# Nanobody design against a TusA-related sulfurtransferase

The target is a TusA-related sulfurtransferase from Gammaproteobacteria: MFDEKSELQPDQCLDARGLACPLPLLRAKVALNGMQSGQLLYLVATDAGSQRDIARFAELAGHELLQAEEREGEFHYWLRKA

The starting nanobody, numbered sequentially along its chain: QVQLVESGGALVQPGGSLRLSCAASGFTRKILIARWYRQAPGKEREWVAGMMYPNGRTSYEDSVKGRFTISRDDARNTVYLQMNSLKPEDTAVYYCNVINNRSYWGQGTQVTVSS

Predicted structure:
Amino acid sequence: MFDEKSELQPDQCLDARGLACPLPLLRAKVALNGMQSGQLLYLVATDAGSQRDIARFAELAGHELLQAEEREGEFHYWLRKA
Amino acid sequence: QVQLVESGGALVQPGGSLRLSCAASGFTRKILIARWYRQAPGKEREWVAGMMYPNGRTSYEDSVKGRFTISRDDARNTVYLQMNSLKPEDTAVYYCNVINNRSYWGQGTQVTVSS
Repeated sequence: MFDEKSELQPDQCLDARGLACPLPLLRAKVALNGMQSGQLLYLVATDAGSQRDIARFAELAGHELLQAEEREGEFHYWLRKA
Repeated sequence: QVQLVESGGALVQPGGSLRLSCAASGFTRKILIARWYRQAPGKEREWVAGMMYPNGRTSYEDSVKGRFTISRDDARNTVYLQMNSLKPEDTAVYYCNVINNRSYWGQGTQVTVSS
């Protein structure tokens, strides 16, 4: 179960605010490629298209999208590398 | 050059208080998460507290909840850990950790709680 303590303990972070699709997804792919299985990536983006892109990518690549939230025009994602 | 410098560690009696500081300099990217860890002799480093900058959320390890408070001063680019009601089991080296697209660690500051 993903909880508030885990939310604050990612192994890598990515600031993708201000980037338009497909850049948030592409940057997330690069970050995850450099990570080990079981590690946690947190990223934040401002392009609403990232919601669909990130969710579909996680499903297709087998990564686990542990949490996604929208707050004040910013989209936050926590992904666990497969 | 990115630098994190912790300060404020001291010897204090049980029940006392300390405020740790972590001064950040040389960052060219925005901080996304700040955290405090501690490591007692012979033990693994453990997470103590964290703060997420974009949404302002904080969280604490159960044994320190209600006694420790993480905070920040953006004008000084500094992260704090206010530690109240200190106990001997809080004795450890405390490390500041800051994350943007990379993780950065300070050198640590010693806190000793002993009568």

Every structure and every change in binding described here is a prediction, not a measurement.

## Round 1: M52K

The M52K variant is built from the starting design, the first template, and is predicted to be a much weaker binder. Met52 in CDR2 rests against the target's Glu7, Leu8, Tyr42 and Trp78. Lysine gives no reliable docked model, perhaps because this largely hydrophobic patch accommodates a charge poorly.

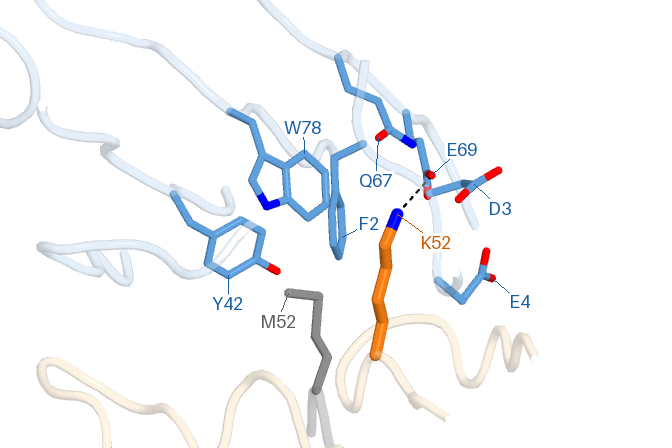
M52K, with the old side chain in gray, the new in orange, and target residues including Tyr42 and Trp78 in blue. These views use one predicted model apiece and draw its polar contacts as dashes; the text follows the consensus of the predictions, so the two can differ.

## Round 2: R35I and T58V

Following R35I and T58V, predicted binding falls sharply. Arg35 in CDR1 hydrogen-bonds to the backbone of the target's Leu8 and Pro10, while Thr58 in CDR2 only grazes Leu8. The variant has no dependable placement. Isoleucine cannot make those bonds, a plausible cause, though the edits are not separated.

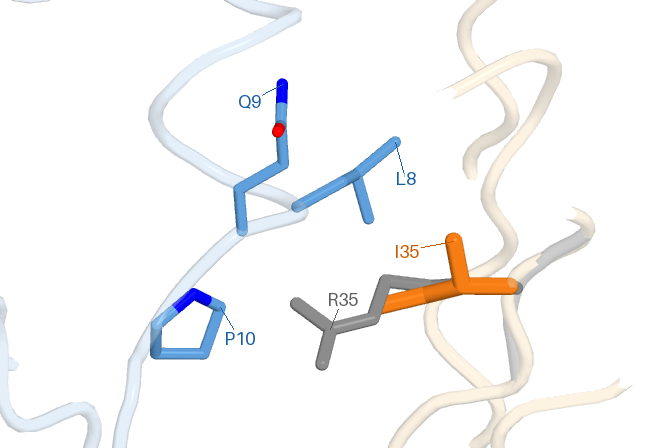
R35I, overlaid on the earlier pose, beside target Leu8, Gln9 and Pro10.

## Round 3: N55F

Introduced into CDR2, N55F is a predicted improvement for binding. Asn55 lies against the target's Arg71 alone, whereas phenylalanine also reaches Glu69 and His76. The broad ring probably covers these side chains better. In CDR1, Arg29 also gains a salt bridge to target Asp15. This variant becomes the template.

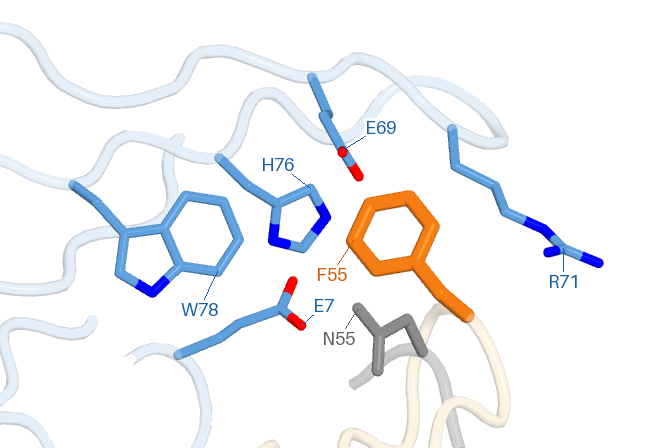
N55F among target Glu69, Arg71 and His76.

## Round 4: L32Y and R57H

Our calculations indicate that L32Y with R57H strongly disfavors complex formation. Leu32 in CDR1 contacts the target's Arg17, Tyr42 and Val44, and Arg57 in CDR2 forms salt bridges with its Glu7 and Glu69. No credible pose emerges. Tyrosine may be too bulky, and histidine is shorter than arginine and mostly uncharged. The template stays.

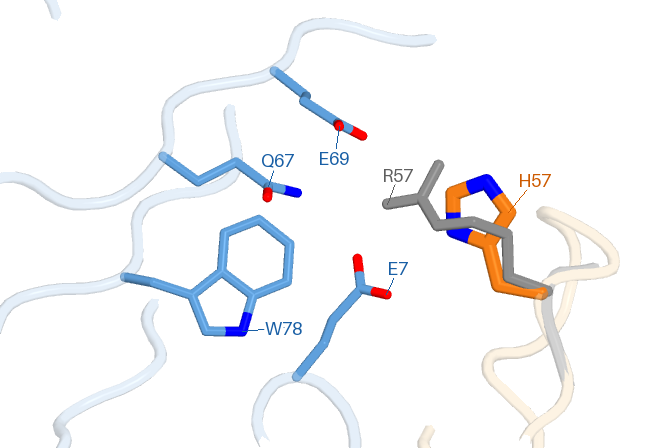
R57H, overlaid on the earlier pose, near target Glu7 and Glu69.

## Round 5: K30D and M51T

Once K30D and M51T are introduced, the nanobody becomes a much weaker binder in the model. In CDR1, Asp30 trades Lys30's backbone hydrogen bond to target Arg17 for a salt bridge. In CDR2, Thr51 loses Met51's faint contact with target Leu8. The binder's Leu32 also leaves target Arg17, Tyr42 and Val44 for Cys13 and Asp15. The new charge pair does not rescue this combination.

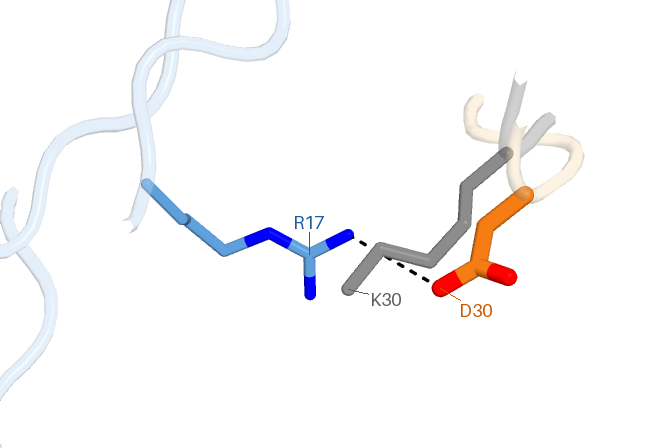
K30D beside target Arg17, with the old binder overlaid on the new pose.

## Round 6: L32M

The L32M variant, built from the N55F template, is predicted to bind far more weakly. Methionine contacts the target's Cys13 and Asp15, giving up leucine's hold on Arg17, Tyr42 and Val44. The binder's Arg29 also loses its hydrogen bond to target Arg17. In this setting, the new contacts apparently fail to compensate.

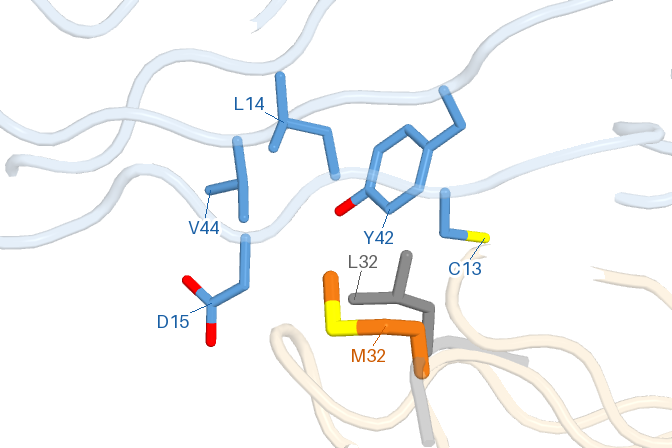
L32M near target Cys13, Asp15 and Tyr42, with the old binder overlaid on the new pose.

## Round 7: M52L and N100S

Following M52L and N100S, predicted binding is enhanced. Of methionine's target partners, Leu52 keeps only Trp78. In CDR3, Ser100 brushes target Asp15 and Arg17, where asparagine brushed Cys13 and Asp15. These contacts do not explain the gain, and neither edit can take sole credit. Both enter the template.

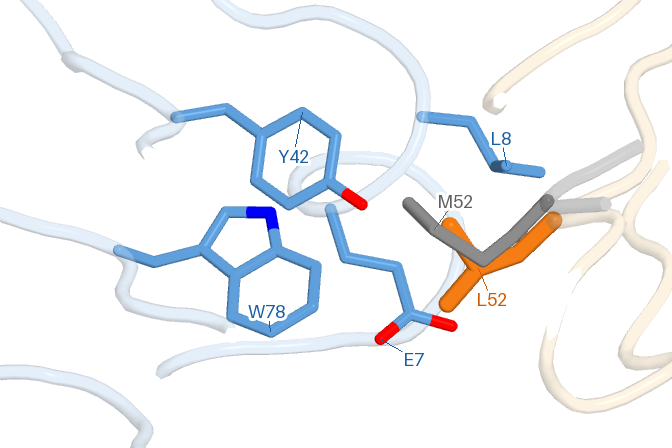
M52L near target Glu7, Leu8, Tyr42 and Trp78.

## Round 8: G50A and R57Y

Introduced together into CDR2, G50A and R57Y are a major predicted setback. Gly50 sits at the fringe of target Leu8, where a methyl group might crowd, and tyrosine cannot reproduce Arg57's salt bridges to target Glu7 and Glu69. The model finds no convincing arrangement.

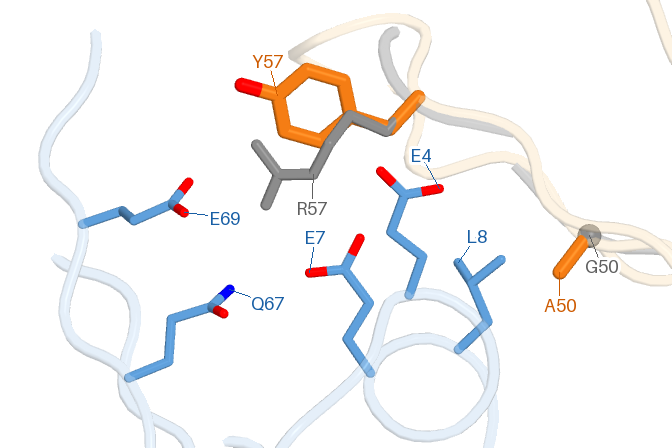
R57Y and G50A, overlaid on the earlier pose, near target Glu7, Leu8 and Glu69.

## Round 9: K30E and S59W

Our calculations indicate that K30E with S59W strongly disfavors the complex. Lys30's salt bridge to target Glu74 becomes a pairing of like charges. In CDR2, Ser59 sits against target Glu4 and Lys5, but tryptophan moves to Ser6, Leu8, Gln9 and Pro10. The pose shifts, and the binder's Leu32 and Ile33 lose target Tyr42. Repulsion and bulk may both contribute.

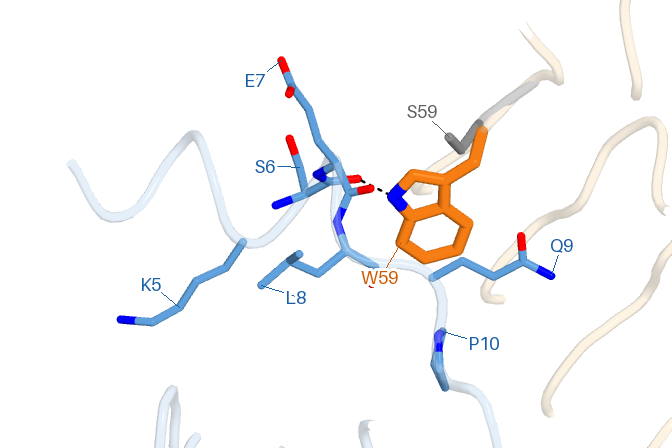
S59W beside target Ser6, Leu8, Gln9 and Pro10, with the old binder overlaid on the new pose.

## Round 10: R29S and F55G

Once R29S and F55G are introduced, the design is expected to bind much more weakly. Arg29's bonds to target Asp15 and Arg17 disappear, as does Phe55's packing on Glu69, Arg71 and His76. Neither small replacement holds a lasting contact, and the pose shifts. Losing the ring is a likely contributor, given round 3.

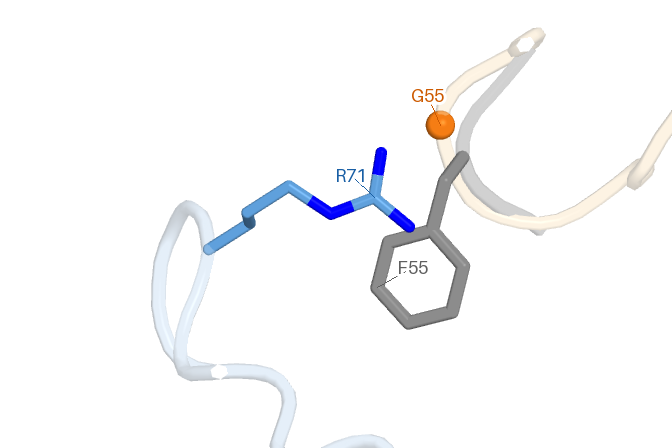
F55G near target Arg71, with the old binder overlaid on the new pose.

## Round 11: L32I and P54F

The variant carrying L32I and P54F is predicted to be weaker than the template. Ile32 keeps leucine's target partners and adds Cys13 and Asp15. In CDR2, Phe54 lies against target Arg71 and Glu74, but loses proline's contact with His76 and backbone hydrogen bond to Arg71. Proline may help shape this loop, though its effect is not isolated.

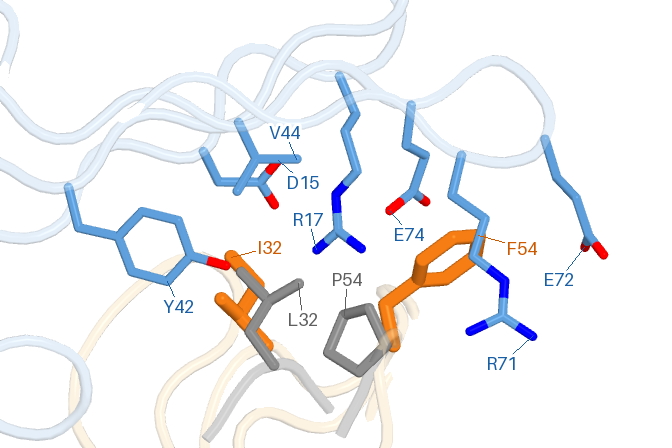
L32I and P54F with target Asp15, Tyr42, Arg71 and Glu74.

## Round 12: R35T and S59L

Following R35T and S59L, computed binding is greatly reduced. Arg35's hydrogen bond to the target's Leu8 backbone is lost, and Leu59 abandons Ser59's partners, target Glu4 and Lys5. Thr35 hydrogen-bonds to target Arg17, but in a different pose, suggesting that the original residues help position the nanobody.

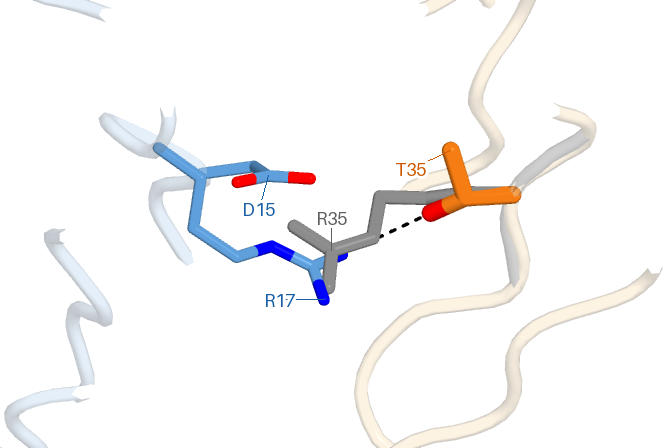
R35T near target Asp15 and Arg17, with the old binder overlaid on the new pose.

## Round 13: R29Y and L52F

Introduced into the template, R29Y and L52F are a predicted setback. Tyr29 retains none of arginine's bonds to target Asp15 and Arg17. Phe52 adds target Phe2 and Tyr42 to Trp78, but the pose shifts and the binder's Leu32 loses target Arg17 and Val44. The extra aromatic packing apparently does not offset these changes.

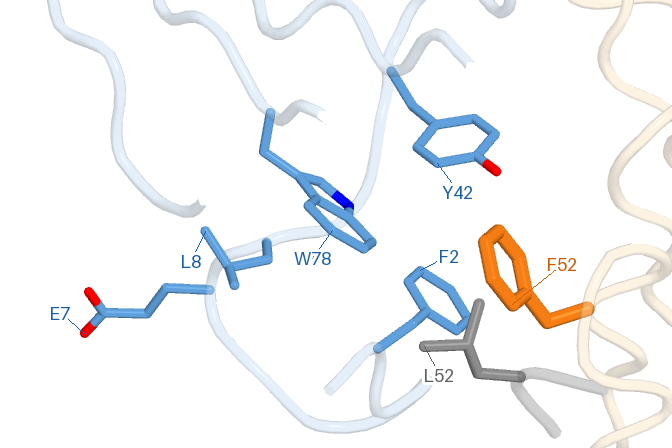
L52F among target Phe2, Tyr42 and Trp78.

## Round 14: R35F and L52K

Our calculations indicate that R35F with L52K heavily disfavors complex formation. Phenylalanine cannot supply Arg35's hydrogen bond to target Leu8, and lysine replaces Leu52's nonpolar contact with target Trp78 with a charged group. As in rounds 1 and 2, no trustworthy pose results.

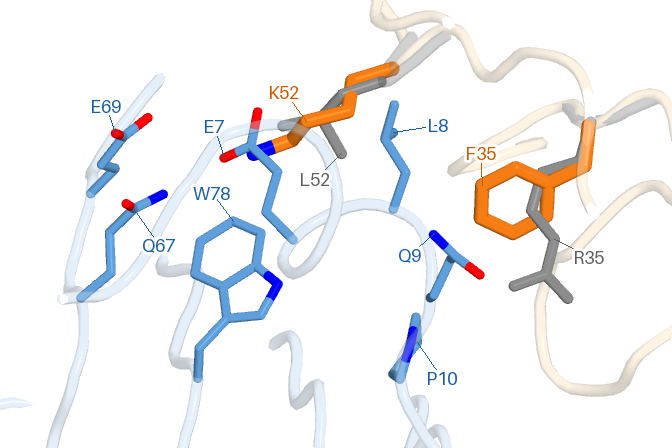
L52K and R35F, overlaid on the earlier pose, near target Leu8, Pro10 and Trp78.

## Round 15: R57S and S59N

Once R57S and S59N are introduced, predicted binding is much weaker. Ser57 has no stable contact in place of the salt bridges to target Glu7 and Glu69, while Asn59 keeps target Lys5 but loses Glu4. Serine is probably too short, and lacks the charge, to engage this acidic patch.

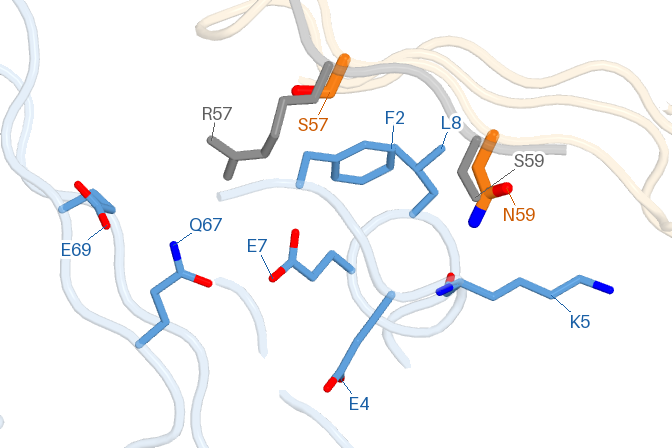
S59N and R57S near target Glu4, Lys5, Glu7 and Glu69.

## Round 16: F55N and R102G

The variant with F55N and R102G is predicted to bind far more weakly than the template. Asn55 hydrogen-bonds to target Glu69 but surrenders the ring's packing there and on Arg71 and His76. Position 102 in CDR3 has no persistent contact either way. An indirect effect there remains possible, but the result agrees with round 3.

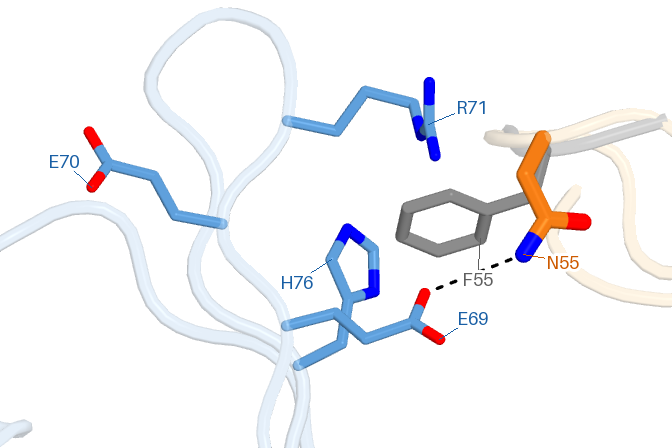
F55N beside target Glu69, Arg71 and His76.

## Round 17: L32M and I33L

Following L32M and I33L in CDR1, predicted binding is greatly enhanced. Met32 contacts target Cys13, Leu14, Asp15 and Tyr42, releasing Arg17 and Val44. Leu33 keeps target Leu8 and Pro10 and exchanges Tyr42 for Cys13. The binder's Arg35 regains its hydrogen bond to target Pro10, while Arg29 loses its bonds to Asp15 and Arg17.

L32M alone fared badly in round 6, so its value seems to depend on context, whether Leu33 or the round 7 edits. Both edits enter the template.

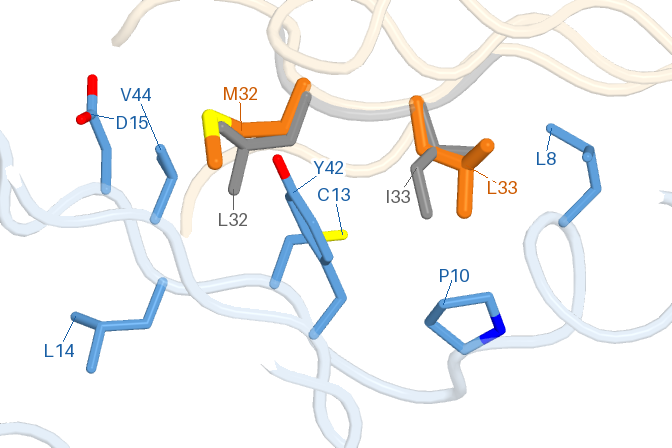
L32M and I33L near target Leu8, Pro10, Cys13 and Tyr42, with the old binder overlaid on the new pose.

## Round 18: R57M

Introduced into this template, R57M is a severe predicted setback. Arg57 now lies along target Glu4 and Leu8 and forms salt bridges with Glu4 and Glu7, despite the nearby positive Arg71. Methionine is long but uncharged, and yields no reliable pose. This single edit suggests that arginine's charged tip matters.

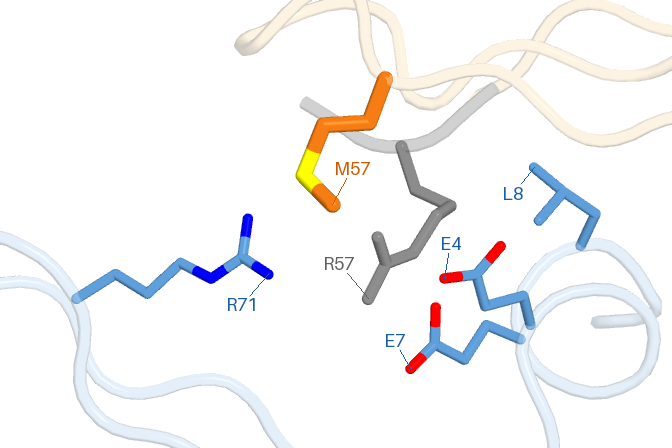
R57M, overlaid on the earlier pose, near target Glu4, Glu7, Leu8 and Arg71.

## The final design and what the target wants

The best design comes from round 17. It carries L32M, I33L, M52L, N55F and N100S, has a confidently modelled interface, and is predicted to bind far better than the start: QVQLVESGGALVQPGGSLRLSCAASGFTRKIMLARWYRQAPGKEREWVAGMLYPFGRTSYEDSVKGRFTISRDDARNTVYLQMNSLKPEDTAVYYCNVISNRSYWGQGTQVTVSS

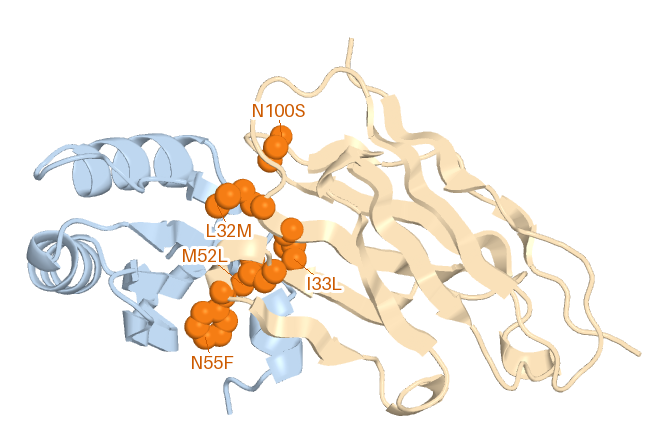
The final complex, with the target in pale blue, the binder in pale orange and the changed side chains as orange spheres.

The predictions favor a hydrophobic center. Binder Met32 and Leu33, best kept as a pair, cover target Leu8, Pro10, Cys13 and Tyr42. Leu52 meets target Tyr42 and Trp78, and the aromatic Phe55 spreads across Glu69, Arg71, His76 and Trp78.

They also favor two arginines on the binder: Arg35 to hydrogen-bond with the backbone of target Leu8 and Pro10, and Arg57 to pair with its acidic helix at Glu4 and Glu7. Binder Trp47, Asp62 and Ile99 add support through target Leu8, Lys5 and Cys13 respectively, though they remain untested.

The models argue against lysine at binder position 52, a small residue at 55, and replacing Arg35 or Arg57. Acidic residues at 30 and substitutions of Pro54 or Ser59 also fare poorly, but are seen only in paired edits. Added contacts alone are no guide to a better prediction, especially when the pose moves to make them.